Sequence edits to a minibinder against a nuclear transport factor 2 family protein

The target is a bacterial nuclear transport factor 2 family protein.

Target sequence: MRYLIMLSILISCSDSGIDRETATREIMQLHALQRDFHFNKNAVDFARLLGKNHISVNRGKVTQPSQSDTEKRFAAYFNSVEFVKWDDTAEPIIRFSDDNRMAYTIVQKQVILRYQNDAKQTVEETTDFSWLAVYKLHDDGWKIDAVGSTNRESQEKIIE

Starting binder sequence: VDLSDFFDEDDDDFYDDLLEAYYLLQSGNAFAARRASNPRVRRIAGMSRPAILSLLRRMSRLYF

Co-folded model of the target and the binder:
């Protein structure tokens, strides 16, 4: 009983919260994995970056795709194109809640992809994206719980 | 043919039907796709593969 009281006190005192530097590194690793999963066409692991209650906001619309729906949508997308570039154009901004259990990132990204049109010509499409991603610390680690994404109009050119 | 005239950007039901048709065809189950109870799934299953892929790109590139 007496050691349990001291252990409880020590456990309470050691529960000092989340280290922000470690959380930053973990979030930035997820951000880098997001890129890898595009190039490797790994829709399964891409969908696992998202929280169960993930909310997507795009073009004035709010959706809550399931993990299975996200997986299917991104698998189809990844199979339809080849990625040439999927890179940040500026260093991501990261801001944390006071308790370090929620963060948002501001991302600027350029995406270049290639596909064949109906005339069998290779088309290269360049699109500039900017998004806000909200991360939350779950029991199994950091996940993306919401994304608000915007983009400029795509530019296309024929590559023979 | 400009395929963008066949979908509303906010039409999640169309995107779901597109995915259903795509995955039935991808699995080699064209018979099931042409017999789907949803008439829009049947219509999409009759499109060429390049046309289906064009719709997938347009619907999907709006995500992060």
């Amino acid at each position: 009983m007496r050691y349990l009281i001291m252990l409880s006190i020590l456990i309470s005192c050691s529960d000092s919260g989340i280290d922000r530097e470690t959380a930053t590194r973990e979030i930035m690793q997820l951000h880098a994995l997001q890129r890898d999963f595009h190039f490797n066409k790994n829709a399964v692991d891409f969908a696992r970056l998202l929280g169960k209650n993930h909310i997507s906001v795009n073009r004035g619309k709010v959706t809550q795709p399931s993990q299975s729906d996200t997986e299917k949508r991104f698998a189809a997308y990844f199979n339809s194109v080849e990625f040439v570039k999927w890179d940040d154009t500026a260093e991501p901004i990261i801001r944390f809640s006071d308790d370090n259990r929620m963060a948002y990132t501001i991302v600027q990204k350029q995406v270049i992809l290639r596909y064949q049109n109906d005339a069998k010509q290779t088309v290269e499409e360049t699109t500039d994206f900017s998004w806000l991603a909200v991360y939350k610390l779950h029991d199994d680690g950091w996940k993306i719980d919401a994304v608000g994404s915007t983009n400029r109009e795509s530019q296309e050119k024929i590559i023979e | 043919v400009d395929l963008s005239d066949f979908f509303d950007e906010d039409d999640d039901d169309f995107y779901d039907d597109l995915l259903e048709a795509y995955y039935l065809l991808q699995s080699g189950n064209a018979f099931a796709a042409r017999r789907a109870s949803n008439p829009r799934v049947r219509r999409i299953a009759g499109m060429s593969r390049p046309a289906i892929l064009s719709l997938l790109r347009r619907m999907s590139r709006l995500y992060f």

All structures and effects described here are computed, and none has been confirmed by experiment.

Round 1 tests D12E+Y15R+R57F+R61N, and computed binding goes down. In the starting binder, Asp12 and Tyr15 of helix 1 meet target Lys61 and Arg73, Arg57 of helix 4 rests on target Val81 and Tyr115, and Arg61 in the C-terminal tail forms a salt bridge with target Glu125. The variant cannot be placed reliably, so its contacts are unknown. The starting sequence remains the working design.

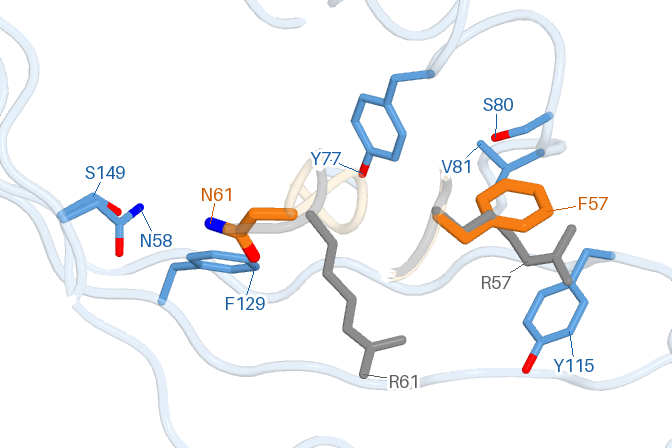
R61N+R57F laid onto the earlier pose near target Tyr77, Val81 and Tyr115, with old side chains gray, new ones orange and target residues blue. The close-ups each come from a single predicted structure, whose polar contacts are dashed; the text goes by what most predictions agree on, which may be fewer bonds.

In round 2, D12E+D16N makes computed binding go up. On helix 1, Asp12 paired with target Lys61, whereas Glu12 lies against target Thr63 and forms a salt bridge with Arg73. Binder Asn16 keeps a hydrogen bond to that arginine in place of the former salt bridge. The longer glutamate may take over the charge pairing, though neither edit is tested alone. Both enter the working design.

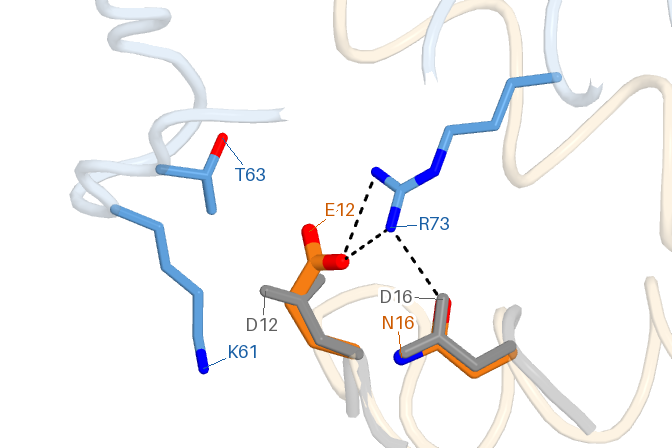
D12E+D16N beside target Lys61, Thr63 and Arg73.

With Y15F+L19M in round 3, computed binding goes down. Binder Tyr15 and Leu19 both lean on target Arg73 from helix 1. Removing a hydroxyl and exchanging a branched chain for a flexible one are modest changes, yet the variant has no dependable pose to explain the loss, and it is dropped.

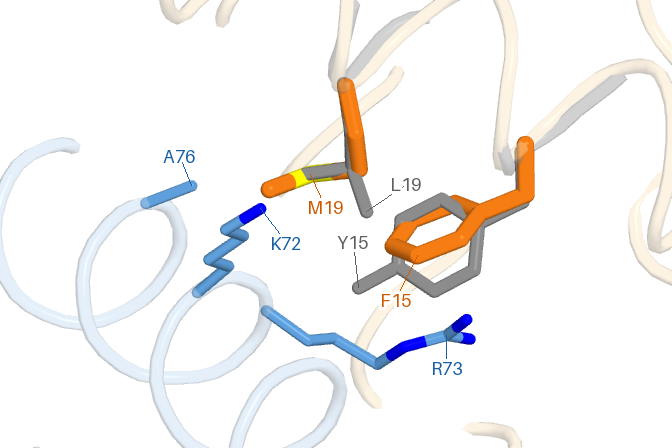
Y15F+L19M near target Lys72, Arg73 and Ala76.

Round 4 introduces L19I+Y22V+R57M+R61S, and computed binding goes down. Binder Leu19 and Tyr22 had touched target Arg73 and Ala76, and the new contacts are uncertain. The set puts β-branched residues, which favor helices less, into helix 1 and removes positive charge near the C-terminus. Either could contribute, and the working design stays unchanged.

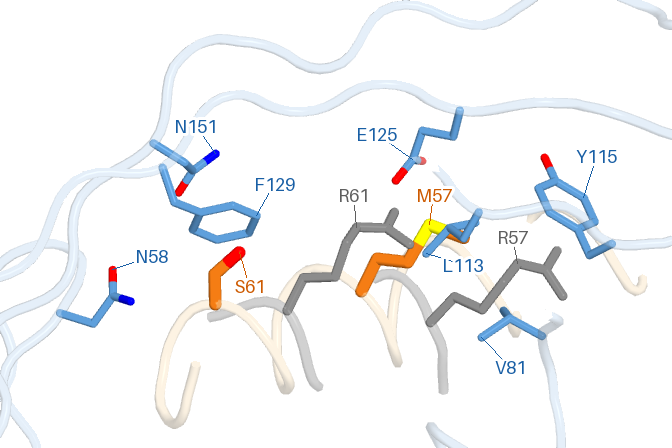
R57M+R61S with target Val81, Tyr115 and Glu125.

For E12Y+Y22V+R57I+Y63N, in round 5, computed binding goes down sharply. Binder Tyr63 had contacted target Ser56 and Phe74 and hydrogen bonded to Arg73, the partner of binder Glu12. Losing the acid along with bulky side chains may be costly, but no trustworthy pose emerges to check this. The edits are discarded.

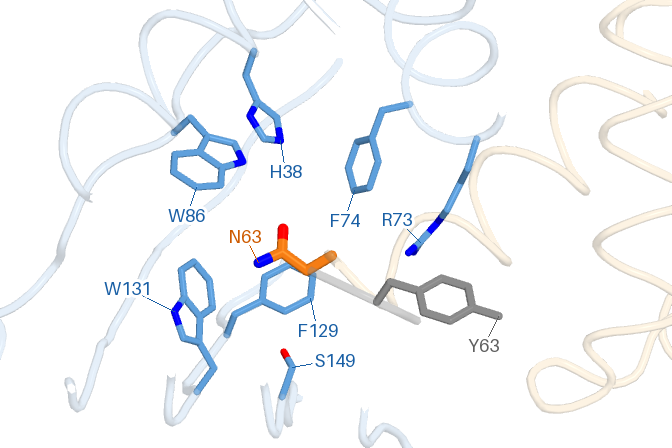
Y63N among target Arg73, Phe74, Trp86 and Trp131.

Round 6 applies E12I+L19A+R57M+F64Y, and computed binding goes down by a large margin. The binder's terminal Phe64 had sat among target Gln34, Phe46, Trp131 and Val147. A hydroxyl could be awkward in that mostly nonpolar site, but the variant's placement is unresolved, and it also loses the charges at binder positions 12 and 57. It is not retained.

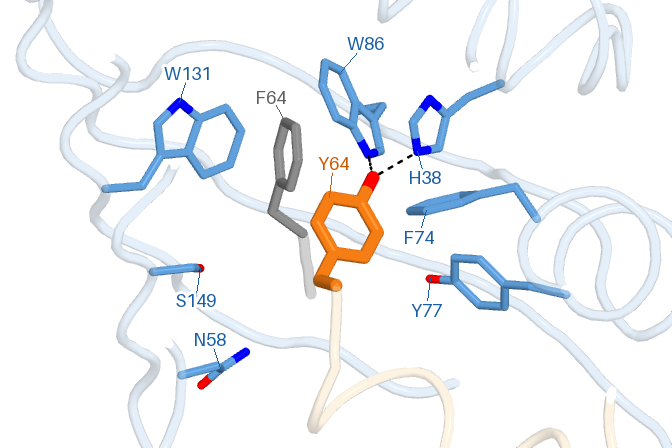
F64Y near target Phe74, Trp86 and Trp131.

Y15W is the only edit in round 7, and computed binding stays about level. Binder Tyr15 rested against target Arg73, while the larger tryptophan only grazes it and binder Met59 gains contact with it. These changes may offset each other. The working design keeps tyrosine.

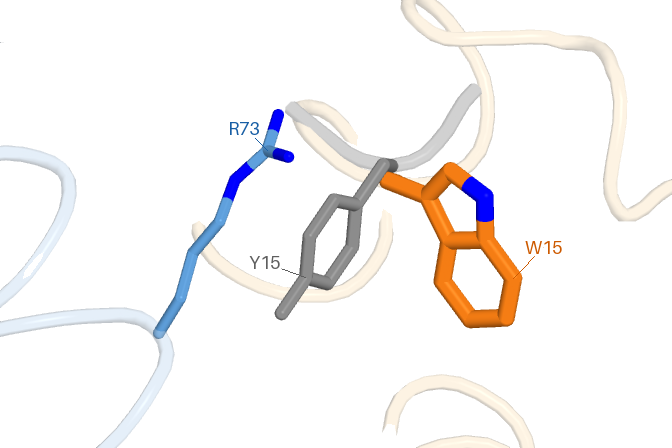
Y15W next to target Arg73.

Round 8 pairs L19Q+F64E, and computed binding goes down steeply. Binder Leu19 had lain against target Arg73, and binder Phe64 in the pocket around target Trp131. Burying a carboxylate among nonpolar residues is generally expensive, which is a plausible cause, although the pose is uncertain and the edits are not separated. Neither is kept.

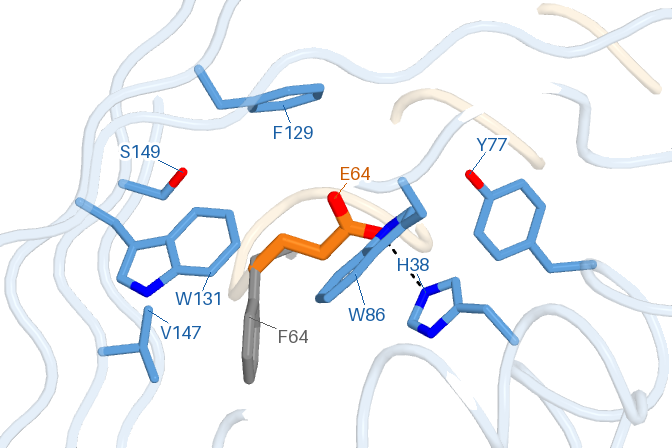
F64E with target Trp86, Phe129, Trp131 and Val147.

After R57E+L62I+Y63F in round 9, computed binding goes far down. The set reverses the charge beside target Val81 and Tyr115, reshapes a tail residue whose backbone bonded to target Asn58, and removes a hydroxyl available to target Arg73. With no reliable structure of the variant, these effects cannot be told apart, and the working design stands.

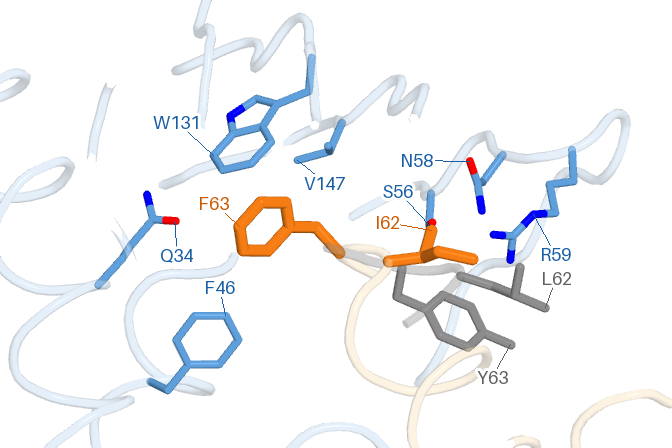
L62I+Y63F near target Ser56, Asn58 and Arg59.

Round 10 brings E9L+L19E+A51F, with little change in computed binding. Binder Leu9 cannot keep the salt bridge to target Arg59, binder Glu19 only brushes target Lys72, and Phe51 on helix 4 finds no steady partner. The binder shifts, so that its Tyr22 and Tyr23 lose contacts while its Met59, Arg61 and Leu62 reach target Arg73, Leu113 and Tyr77, respectively. Gains and losses appear to balance, and the edits are not adopted.

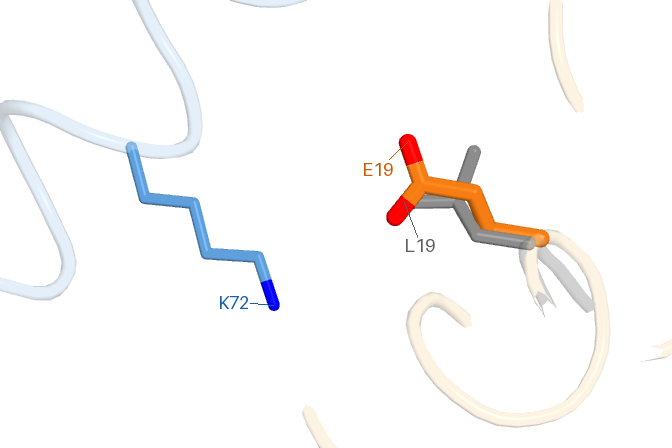
L19E beside target Lys72, with the old binder laid onto the new pose.

Round 11 tests D10N+L53M+S54N, and computed binding goes up. Binder Asn10 retains the loop's backbone hydrogen bond to target Lys61. On helix 4, Met53 touches target Asn79 as well as Ser80, and Asn54, where serine had no stable contact, meets target Tyr115 and hydrogen bonds to the backbone of Gln116. Binder Tyr22 and Arg57 gain polar links to target Asn79 and Glu125, while binder Pro50 loses its packing against target Asp118. Broader engagement of helix 4 may explain the gain, and the whole set is carried forward.

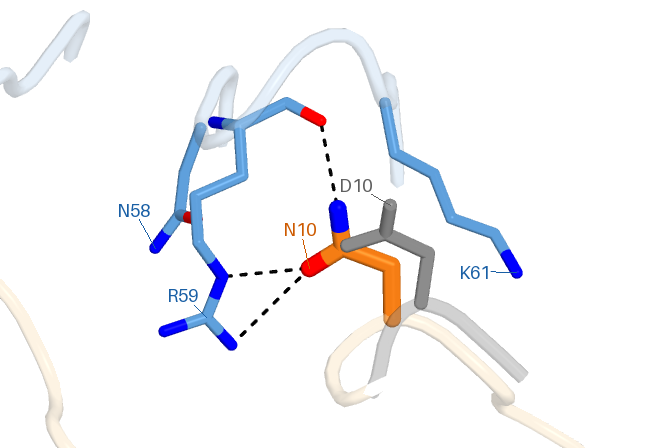
D10N near target Asn58, Arg59 and Lys61.

With L62H alone in round 12, computed binding goes up. Leu62 in the binder's tail lay against target Phe74, whereas histidine makes only glancing contact with target Asn58 and Phe74. The gain belongs to this edit, but the contacts do not explain it. His62 joins the working design.

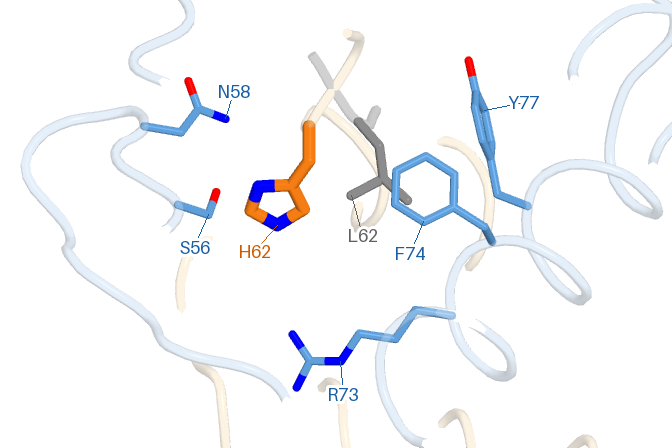
L62H among target Asn58, Arg73, Phe74 and Tyr77.

In round 13, N10D+L56V+F64P leaves computed binding essentially unchanged. Binder Asp10 loses the backbone bond to target Lys61, while binder Val56 adds target Ser80 to its contact with Ala76. Binder Pro64 settles against target Trp86, Phe129 and Trp131, and binder Tyr63 now reaches target Gln34 and Phe46. The neighboring ring may thus compensate for the missing phenylalanine. The set is not carried forward.

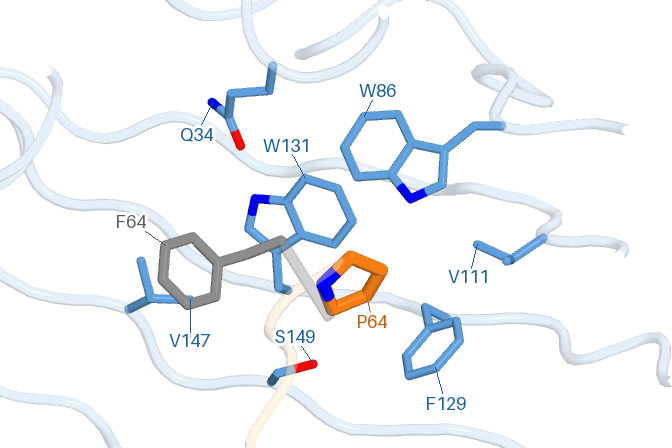
F64P with target Gln34, Trp86, Phe129 and Trp131.

Round 14 combines N10S+Y15Q+L56W+F64M, and computed binding goes down heavily. Binder Leu56 had faced target Ala76, where tryptophan may be too large, and methionine lacks the ring that sat among target Phe46, Phe74 and Trp131. The variant has no credible placement to support either idea, and it is set aside.

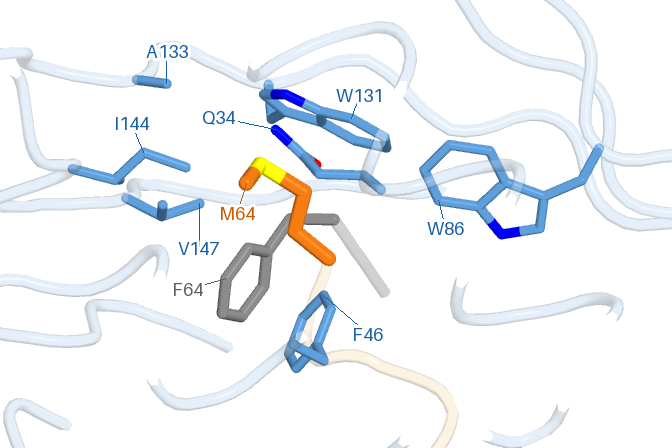
F64M near target Phe46, Trp131 and Val147.

M53Y+R57M+Y63L follows in round 15, and computed binding goes down sharply. Binder Met53 had touched target Asn79 and Ser80, and binder Tyr63 target Tyr77 and Phe129. The new contacts are unknown, but methionine cannot reproduce the salt bridges from binder Arg57 to target Glu125 and Glu156, which may account for part of the loss. The working design is unaltered.

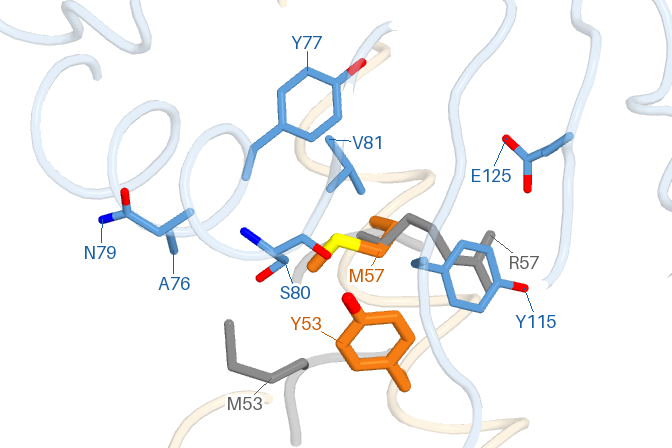
M53Y+R57M beside target Asn79, Ser80, Tyr115 and Glu125.

Round 16 tries E12Q+L56Y, and computed binding goes far down. Glutamine has nearly the shape of binder Glu12 but lacks the charge that paired with target Arg73, and tyrosine adds bulk at the position facing target Ala76. Both are plausible causes, though the pose is too uncertain to judge. Neither edit is retained.

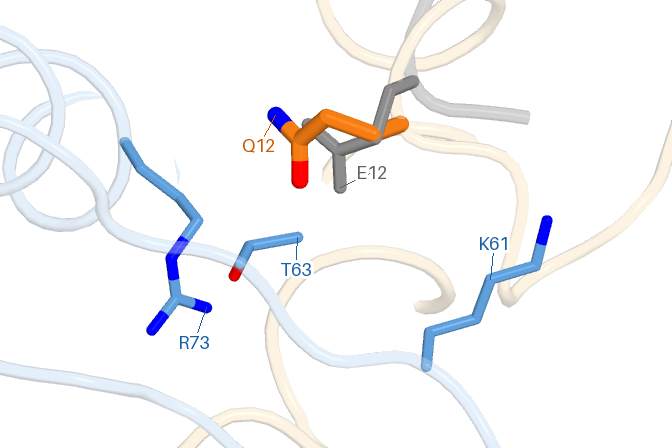
E12Q with target Lys61, Thr63 and Arg73.

Under E12S+Y63F in round 17, computed binding goes down by a wide margin. Binder Ser12 scarcely reaches target Lys61 and forms no salt bridge with Arg73, which also loses its hydrogen bond from binder Asn16. Binder Phe63 lies against that arginine, giving up the tyrosine's contacts with target Tyr77, Phe129 and Ser149. A salt bridge from binder Arg61 to target Glu125 apparently does not compensate, and the pair is dropped.

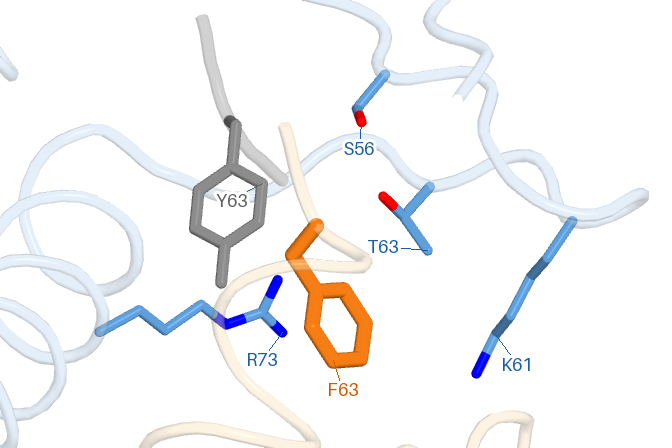
Y63F near target Ser56, Lys61, Thr63 and Arg73, with the old binder laid onto the new pose.

Round 18 introduces P50R+M53L+L56V+Y63L, and computed binding goes up. Where binder Pro50 only skimmed target Asp118, arginine extends along target Gln116, Asn117, Asp118 and Lys120, despite the lysine's like charge. Binder Asn54 trades its contact with target Tyr115 for a hydrogen bond to Asp118, and binder Leu53 and Val56 both touch target Ser80. Binder Leu63 makes little contact, and binder Glu9 and Glu12 let go of target Arg59 and Thr63. The additions on helix 4 may outweigh these losses, and Y63L, also present in round 15, is tolerated in this setting. The set enters the working design.

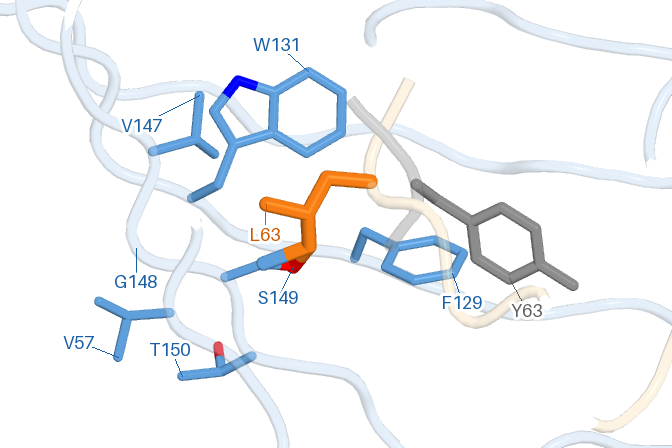
Y63L with target Phe129, Trp131, Val147 and Ser149.

In round 19, E12V+Y23L+L53I sends computed binding steeply down. Binder Val12 still touches target Lys61 but cannot form the salt bridges to Lys61 and Arg73. Leu23 on helix 1 stays against target Lys72 but loses the tyrosine's hydrogen bonds to the backbone of Lys72 and Ala76. Binder Ile53 keeps its contact with target Ser80, so the lost polar links are the likelier cause. The edits are rejected.

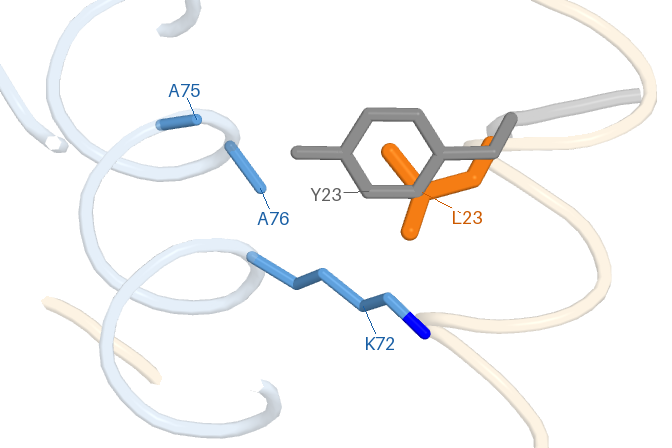
Y23L beside target Lys72, Ala75 and Ala76.

The best design is the working design from round 18, with computed binding far above that of the start. It carries D10N+E12 and Asn16 changes from rounds 2 and 11 alongside edits near the C-terminus, for a net change of D10N+D12E+D16N+P50R+S54N+L56V+L62H+Y63L.

Final binder sequence: VDLSDFFDENDEDFYNDLLEAYYLLQSGNAFAARRASNPRVRRIAGMSRRAILNLVRRMSRHLF

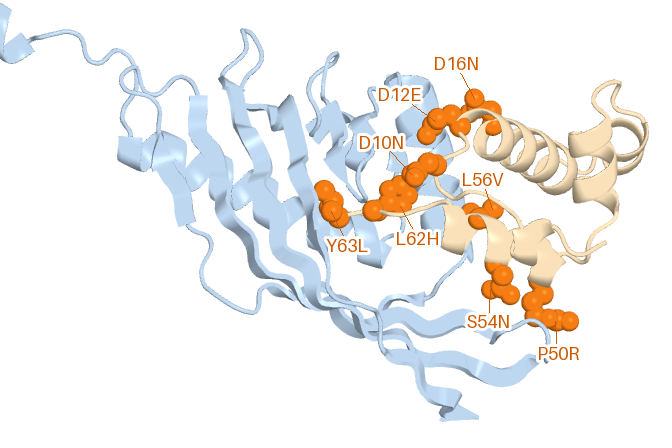
The final complex, with the target pale blue, the binder pale orange and side chains that differ from the start as orange spheres.

The predictions favor a binder whose helix 1 surrounds target Arg73, with glutamate at position 12 for charge pairing, asparagine at 16 for hydrogen bonding, and an aromatic residue at 15 and leucine at 19 for packing. Binder Tyr22 and Tyr23 supply both rings and hydrogen bonds to the target helix from Lys72 to Asn79. On helix 4, they favor arginine at 57 against target Val81, Tyr115 and Glu125, compact aliphatic residues at 53 and 56, and Arg50 and Asn54 reaching toward target Gln116 and Asp118. In the tail, they favor histidine at 62 and phenylalanine at 64 against the target's aromatic residues, although proline at 64 is tolerated in one set that keeps Tyr63.

The predictions argue against replacing binder Glu12 or Arg57, placing a large ring at 56, adding charge or a hydroxyl at 64, or removing Tyr23. Computed binding goes down in every variant with one of these changes, but each comes with other edits, so their individual costs remain inferences.